The target is a TIGR03667 family PPOX class F420-dependent oxidoreductase from a Chloroflexota bacterium.

Target sequence, possibly a single domain: MSDNIHDFEDLIRDSQFAWFTTVRADGQPQPTPVWFIWDGATFVIYSQPQAQKVRNLRANPKVALSFAGDDEGEEYLVVMGHAAIDAQAPAPKDNAAYMAKYSAGIANIDMTPDSFNATFSLAIRITPMRVRGE

Starting minibinder sequence: MEEKKREIAREVKRLLDELVEKGILTRRSAYTVFIGLGMVFDFEELDEHNEEMVKSAYNYLSGLLKQ

Structure prediction before any mutation:
């Protein structure tokens, strides 16, 4: 068991998605799958502005990101942290690491960088506070 | 509405599995695509705009089988 997120950078980098858990107004945890990028300090995800996860995190910034490295549960990471809307973050098409990771996926859902930018226009920055993993 | 989401998800999974079986997509790419579509309609209210995006993606993916 490690509590240092930097021990897990390969797992994070190699993961195609994470489970992003936010908390609803009634206290119910709500996990959703997300695309993400890790920059060595924070995570960025992009969302439609009206998504439930956005409403949740505006009311309660406490969130989790969960990564499963394999189907056997032998490698995993849970990041507990705070989410905030980051108006200063680049749009998806201007985030080079994000585009490098997901441009093929964007094309395969029949979108362009421009249409993806227009749809997933809200950047959410997640700052890790505590981690648990193996 | 939940039944419609489950039906759409089943159709998309079937299509992606076929694309992987035919070697058109890797399993990794198919997984990434499925998650990307989940960002559109899973845990969010399915509206006309989101439904249009899912239909557009489905038609694109179906077109790859005809190559």
């Amino acid at each position: 068991m490690s509590d240092n997120i930097h021990d897990f950078e390969d797992l994070i980098r190699d993961s195609q998605f994470a489970w992003f858990t936010t908390v609803r107004a009634d206290g119910q945890p709500q996990p959703t799958p997300v695309w993400f990028i890790w920059d060595g300090a924070t995570f960025v995800i992009y969302s439609q502005p009206q998504a439930q996860k956005v409403r949740n995190l505006r009311a309660n910034p406490k969130v989790a990101l969960s990564f499963a490295g394999d189907d056997e549960g032998e490698e995993y990471l849970v990041v507990m942290g705070h989410a905030a809307i980051d108006a200063q973050a680049p749009a998806p098409k201007d985030n080079a690491a994000y585009m490098a990771k997901y441009s093929a996926g964007i094309a395969n859902i029949d979108m362009t960088p421009d249409s993806f930018n227009a749809t997933f226009s809200l950047a959410i920055r997640i700052t890790p506070m505590r981690v648990r993993g193996e | 509405m939940e039944e419609k989401k489950r039906e759409i998800a089943r159709e998309v999974k079937r299509l992606l599995d076929e694309l992987v079986e035919k070697g058109i997509l890797t399993r990794r790419s198919a997984y990434t695509v499925f998650i990307g579509l989940g960002m559109v309609f899973d845990f969010e209210e399915l509206d006309e705009h989101n439904e249009e995006m899912v239909k557009s993606a489905y038609n694109y993916l179906s077109g790859l089988l005809k190559q």

Nothing was measured in the laboratory: all structures and changes in binding described here are computed predictions.

## Round 1: position 25

Mutating the binder's leucine 25 to alanine sent computed binding sharply down. This loop residue had only grazed the target's Asn108, yet the variant could not be placed reliably. So faint a contact hardly explained the loss; the leucine may have supported the binder's own fold. The starting design remained the running best.

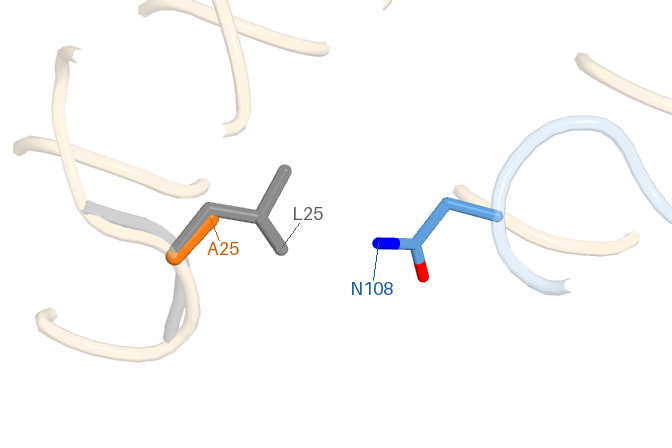
Leucine 25 to alanine, overlaid on the earlier pose near target Asn108, with the old side chain gray, the new one orange and the target's residues blue. These views use one predicted model apiece and draw its polar contacts as dashes; the text follows the consensus of the predictions, so the two can differ.

## Round 2: positions 28, 43 and 44

Changing arginine 28 to glycine, phenylalanine 43 to leucine and glutamate 44 to glycine had a strongly negative predicted effect. From the binder's second helix, Arg28 had hydrogen-bonded to the backbone of target Asp14 and leaned on target Gln16. In the following loop, Phe43 had rested on target Thr32 and Pro33, and Glu44 had brushed target Gln52. No dependable pose emerged, and no single mutation could be blamed.

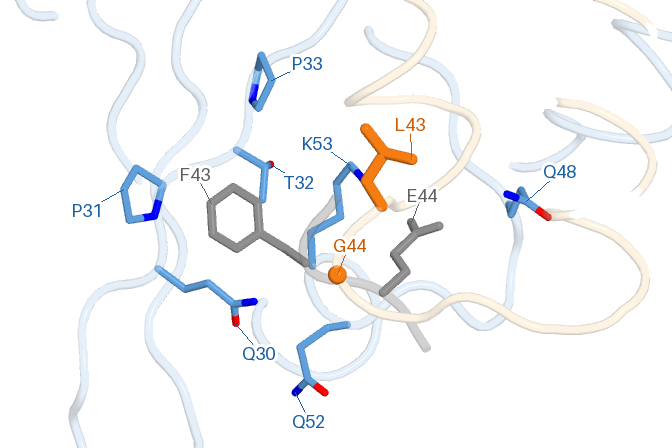
Phenylalanine 43 to leucine and glutamate 44 to glycine, overlaid on the earlier pose near target Thr32, Pro33 and Gln52.

## Round 3: position 43

With phenylalanine 43 to leucine alone, the modelled interface improved. The ring had lain against target Thr32 and Pro33, whereas the leucine met target Gln48, Gln50 and Ala51, and binder Glu44 gained a salt bridge to target Arg55. The smaller side chain probably let the loop settle differently, which cast suspicion on the previous round's glycines. This became the running best.

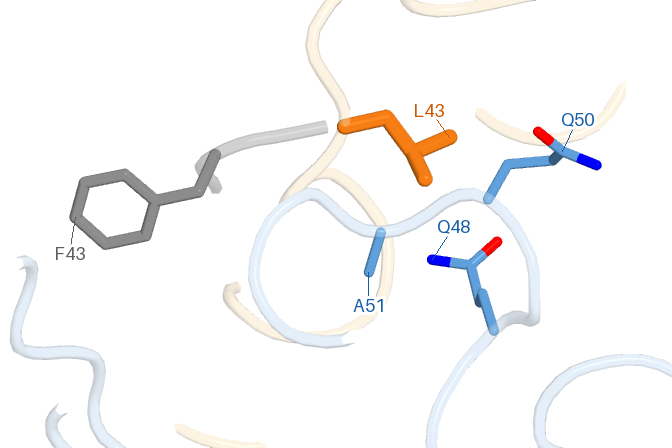
Phenylalanine 43 to leucine beside target Gln48, Gln50 and Ala51, with the old binder overlaid on the new pose.

## Round 4: position 40

Valine 40 to tyrosine left computed binding about level. In the second helix, the valine had touched target Phe120 and made a backbone hydrogen bond to target Gln48. The tyrosine lost that bond but lay against target Gln48, Thr119 and Phe120, while binder Asp42 gained contacts with target Gln52 and Lys53. However, binder Met39 lost its links to target Val34 and Gln48, and the Glu44 salt bridge broke. Gains and losses apparently cancelled, and the valine stayed.

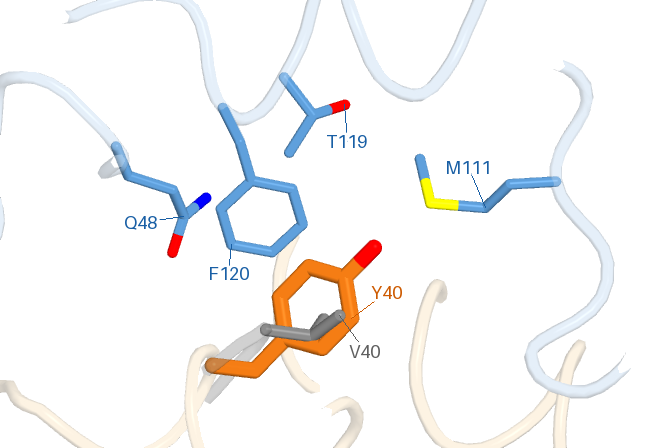
Valine 40 to tyrosine among target Gln48, Met111, Thr119 and Phe120.

## Round 5: position 35

The modelled interface deteriorated badly on mutating isoleucine 35 to arginine. This second-helix residue had nestled among target Phe17, Pro33, Val34 and Trp35. A long, charged side chain probably suited that nonpolar patch poorly, and the binder's placement became uncertain.

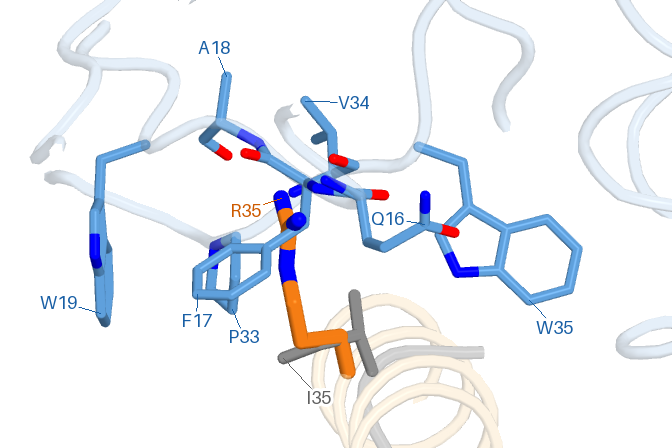
Isoleucine 35 to arginine, overlaid on the earlier pose near target Phe17, Pro33, Val34 and Trp35.

## Round 6: position 33

For valine 33 to methionine, the predicted effect was strongly negative. The valine, also in the second helix, had sat against target Asn108, and the variant found no reliable pose. There may have been too little room for a longer side chain.

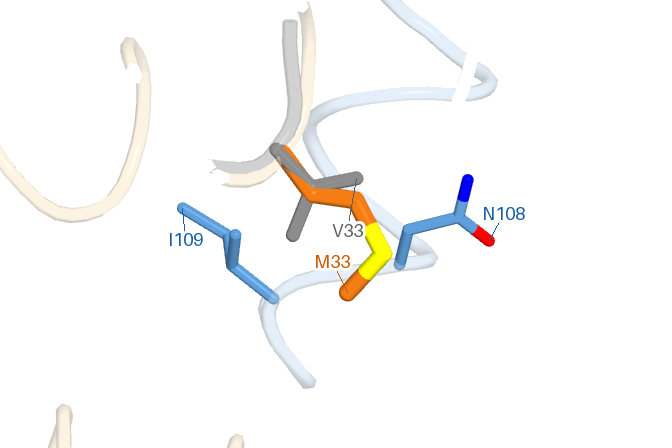
Valine 33 to methionine beside target Asn108 and Ile109.

## Round 7: position 40

Computed binding went up with valine 40 to isoleucine. Isoleucine kept both the backbone hydrogen bond to target Gln48 and the contact with target Phe120, while binder Met53 newly reached target Met111. One extra carbon perhaps tightened the packing without the rearrangement tyrosine had caused. The mutation joined Leu43 in the running best.

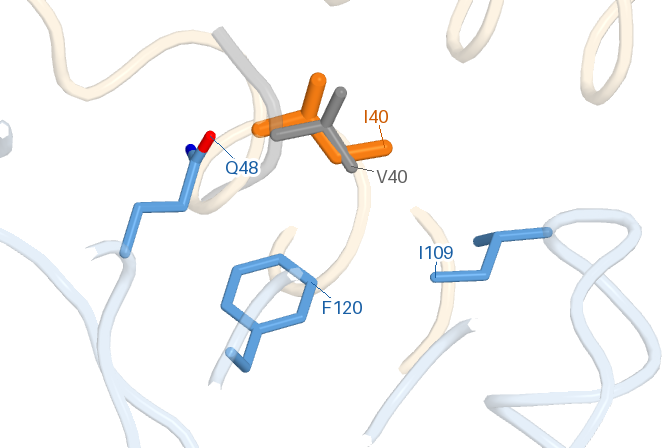
Valine 40 to isoleucine near target Gln48, Ile109 and Phe120.

## Round 8: position 62

Serine 62 to lysine had an essentially neutral predicted effect. Neither side chain at this third-helix position made lasting contact with the target, so the added charge presumably had no partner there. The serine was retained.

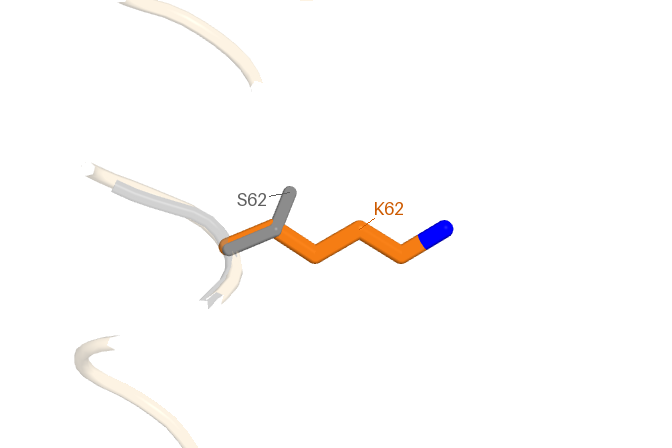
Serine 62 to lysine, with no target residue close enough to draw.

## Round 9: position 57

The modelled interface held roughly steady after alanine 57 to methionine. Both residues touched target Ile109 from the third helix. Hydrogen bonds appeared from binder His49 to target Thr119 and from binder Tyr60 to target Asn108, but binder Leu37 lost target Ile109 and binder Ile40 lost target Phe120. The extra bulk seemed only to redistribute contacts, and it was not adopted.

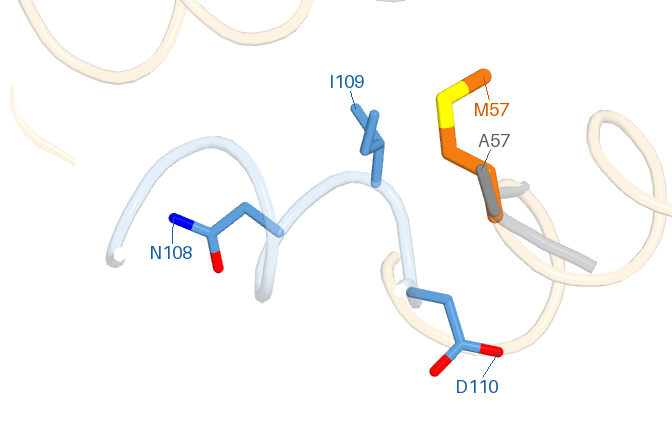
Alanine 57 to methionine beside target Asn108, Ile109 and Asp110.

## Round 10: position 50

Asparagine 50 to glycine brought computed binding down. The asparagine's hydrogen bond to target Gln48 vanished, and glycine made no stable contact of its own. A new touch between binder Asp42 and target Ala51 evidently did not compensate. Glycine may also have loosened the third helix.

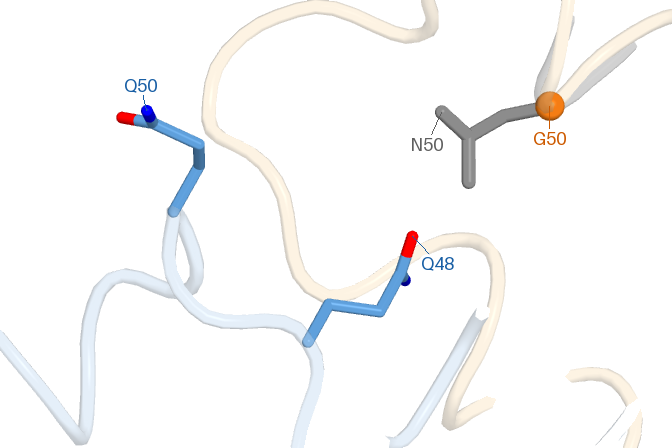
Asparagine 50 to glycine near target Gln48 and Gln50.

## Round 11: position 61

Changing leucine 61 to phenylalanine made the modelled interface deteriorate severely. The third-helix leucine had rested against target Asn108; with the ring there, the binder had no trustworthy placement. Staying hydrophobic was apparently not enough, suggesting that shape mattered.

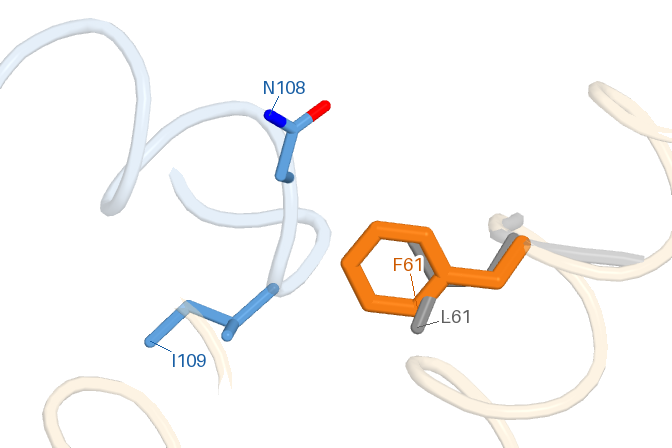
Leucine 61 to phenylalanine, overlaid on the earlier pose near target Asn108 and Ile109.

## Round 12: position 42

A large negative effect was predicted for aspartate 42 to tyrosine. The loop aspartate had formed a salt bridge with target Lys53, which a bulky, uncharged ring could not reproduce. That loss, perhaps with crowding, may explain why no convincing pose remained.

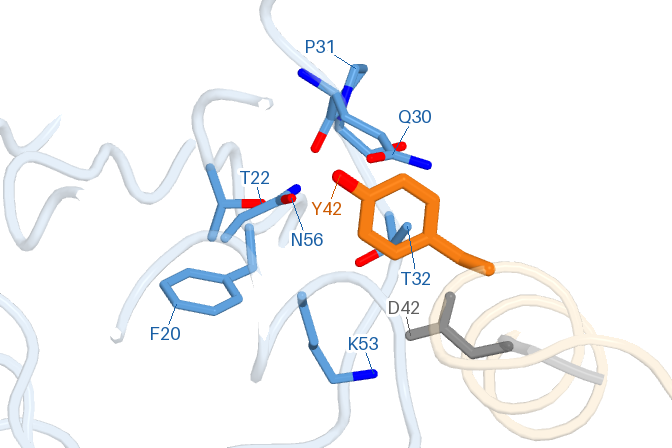
Aspartate 42 to tyrosine, overlaid on the earlier pose near target Thr32, Lys53 and Asn56.

## Round 13: position 35

With isoleucine 35 to tryptophan, computed binding fell steeply. The isoleucine's fit against target Phe17, Pro33, Val34 and Trp35 gave way to an uncertain pose. Tryptophan is largely nonpolar but, like arginine, much bigger, so the patch probably restricted size.

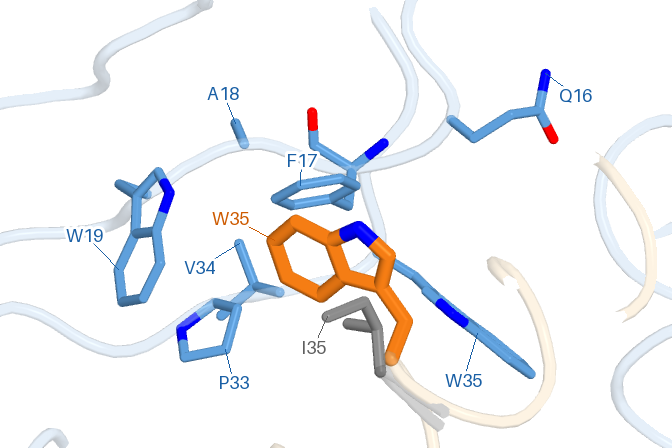
Isoleucine 35 to tryptophan, overlaid on the earlier pose near target Phe17, Pro33, Val34 and Trp35.

## Round 14: positions 53, 57 and 62

Together, methionine 53 to lysine, alanine 57 to methionine and serine 62 to lysine had a negative predicted effect. In the binder's third helix, Lys53 kept the contacts with target Met111 and Thr119, Met57 still met target Ile109, and Lys62 engaged nothing steadily. Binder Ile40 traded target Phe120 for Met111, binder Leu37 lost target Ile109, and binder Tyr60 gained target Ala107. These shifts did not clearly account for the decline, and the running best stood.

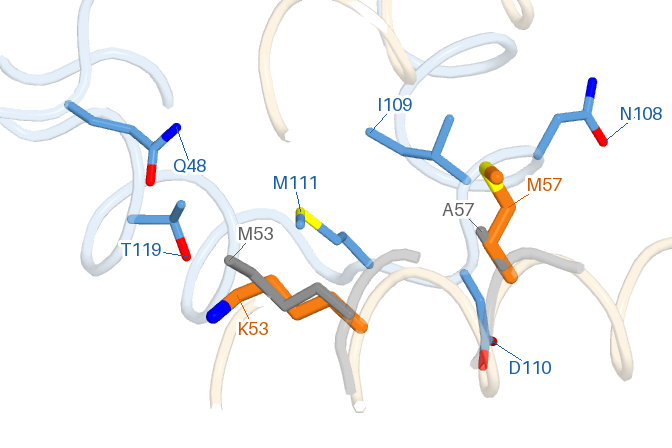
Methionine 53 to lysine and alanine 57 to methionine near target Ile109, Met111 and Thr119.

## Round 15: positions 25, 44 and 61

The modelled interface deteriorated drastically under leucine 25 to histidine, glutamate 44 to isoleucine and leucine 61 to lysine. Both leucines had adjoined target Asn108, Leu25 only faintly. In this model of the running best, Glu44 had formed a salt bridge with target Arg24 and touched target Gln52. Losing that charge or either leucine could have left the binder without a secure pose, as this variant was.

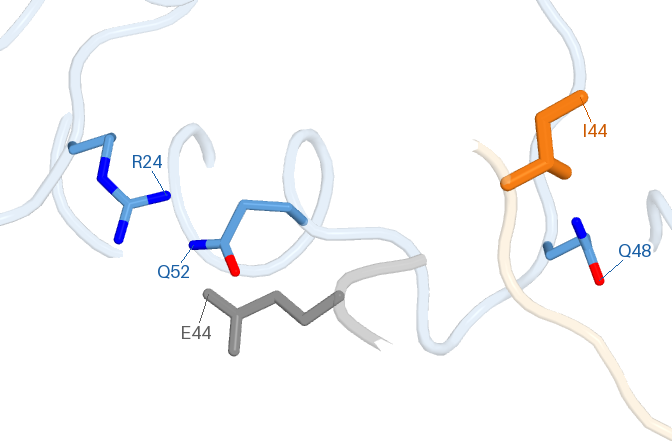
Glutamate 44 to isoleucine, overlaid on the earlier pose near target Arg24, Gln48 and Gln52.

## Round 16: positions 41, 53 and 57

Combining phenylalanine 41 to leucine, methionine 53 to lysine and alanine 57 to methionine raised computed binding. Position 41, in the second helix, had no steady target contact before or after. Binder Lys53 still lay against target Met111 and Thr119, presumably through its hydrocarbon stem, and binder Met57 against target Ile109. Binder Arg28 gained a hydrogen bond to target Gln16, while Leu37 and Ile40 shifted as in round 14.

That round had differed only in carrying Lys62 and lacking Leu41, hinting at an indirect benefit from Leu41, though it was never tried alone. All three mutations entered the running best.

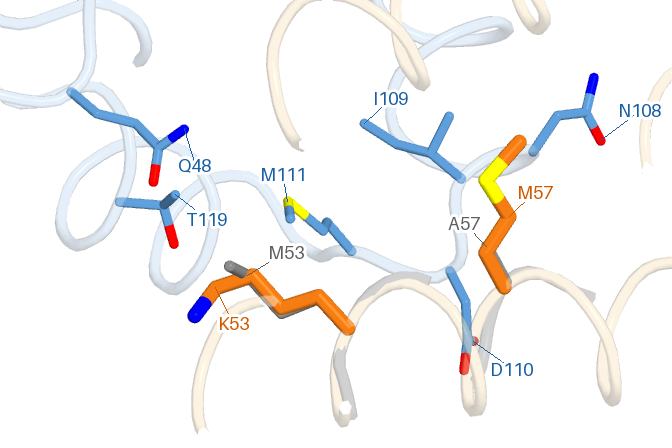
Methionine 53 to lysine and alanine 57 to methionine near target Gln48, Ile109, Met111 and Thr119.

## Round 17: positions 35, 44 and 60

Computed binding dropped heavily with isoleucine 35 to leucine, glutamate 44 to leucine and tyrosine 60 to phenylalanine. Binder Ile35 had filled the patch around target Phe17 and Trp35, Glu44 had paired with target Arg55, and Tyr60 had lain against target Asn108 and Asp110. The variant could not be positioned with confidence. Altered branching, a lost charge and a missing hydroxyl were all possible causes.

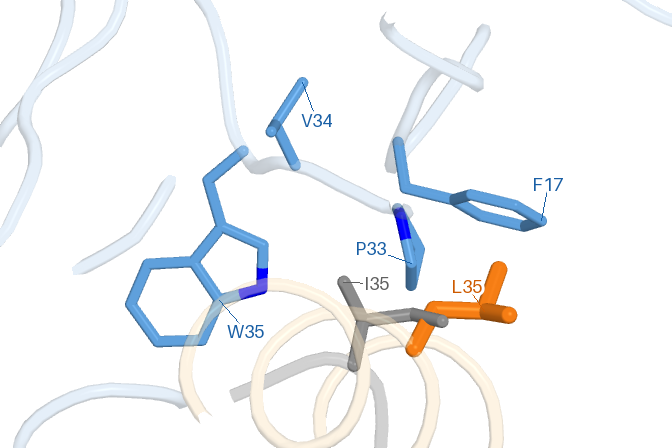
Isoleucine 35 to leucine, overlaid on the earlier pose near target Phe17, Pro33, Val34 and Trp35.

## Round 18: position 61

The predicted effect of leucine 61 to glycine was strongly negative. The leucine had by now only skimmed target Asn108, yet removing its side chain left the pose unresolved. It may have mattered more for holding the binder's helices together.

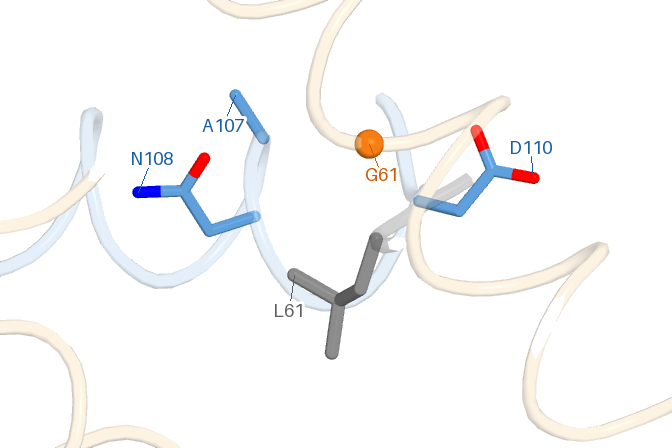
Leucine 61 to glycine, overlaid on the earlier pose near target Ala107, Asn108 and Asp110.

## Round 19: position 61

After leucine 61 to glutamine, the modelled interface deteriorated markedly. The light touch on target Asn108 gave way to no reliable pose, although glutamine is close to leucine in size. Taken with phenylalanine and glycine, this suggested a site needing both leucine's shape and its nonpolar character.

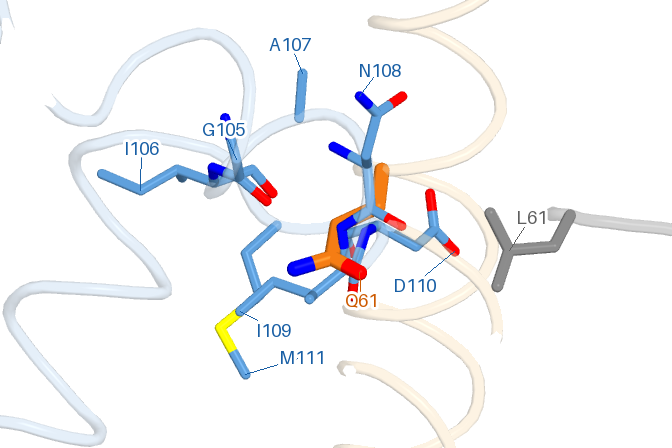
Leucine 61 to glutamine, overlaid on the earlier pose near target Asn108, Ile109 and Asp110.

## The final design and the target's preferences

The best design came from round 16 and carried Ile40, Leu41, Leu43, Lys53 and Met57. Its computed binding was far above that of the start, and its interface was predicted with confidence.

Final sequence: MEEKKREIAREVKRLLDELVEKGILTRRSAYTVFIGLGMILDLEELDEHNEEKVKSMYNYLSGLLKQ

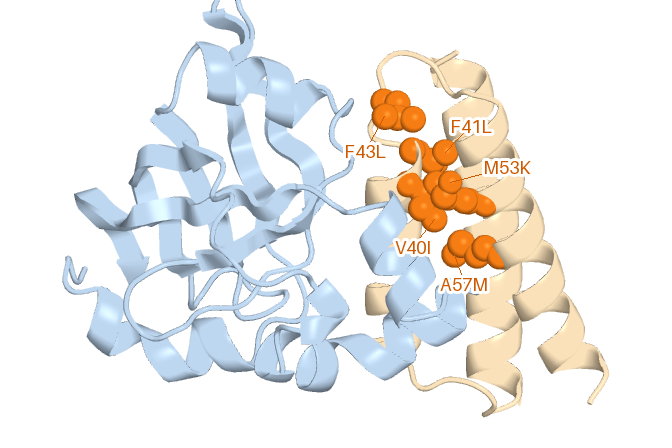
The whole final complex, with the target pale blue, the binder pale orange and the side chains that differ from the start as orange spheres.

The predictions favor a close-fitting, nonpolar second helix: Ile35 against target Phe17, Pro33, Val34 and Trp35, a compact Val33 beside target Asn108, and Ile40 near target Met111. Binder Met39, against target Val34, Trp35, Phe116 and Phe120, and binder Thr32, hydrogen-bonded to target Gln16 and Trp35, also carried the interface but were never varied.

Around this core, they favor leucine over phenylalanine at binder position 43, and polar partners for the target's polar groups: Asp42 for target Lys53, Asn50 for target Gln48 and, on less direct evidence, Glu44 for target Arg55 and Arg28 for target Asp14 and Gln16. Along the third helix, the long side chains of binder Lys53 and Met57, with Tyr60 and Ser56, covered target Asn108 to Met111 and Thr119, though Lys53 and Met57 were favored only in combination with Leu41.

The predictions argue against larger side chains at binder positions 33 and 35, against stripping out those polar partners, and against replacing Leu25 or Leu61, which appeared important despite their slight contact with the target.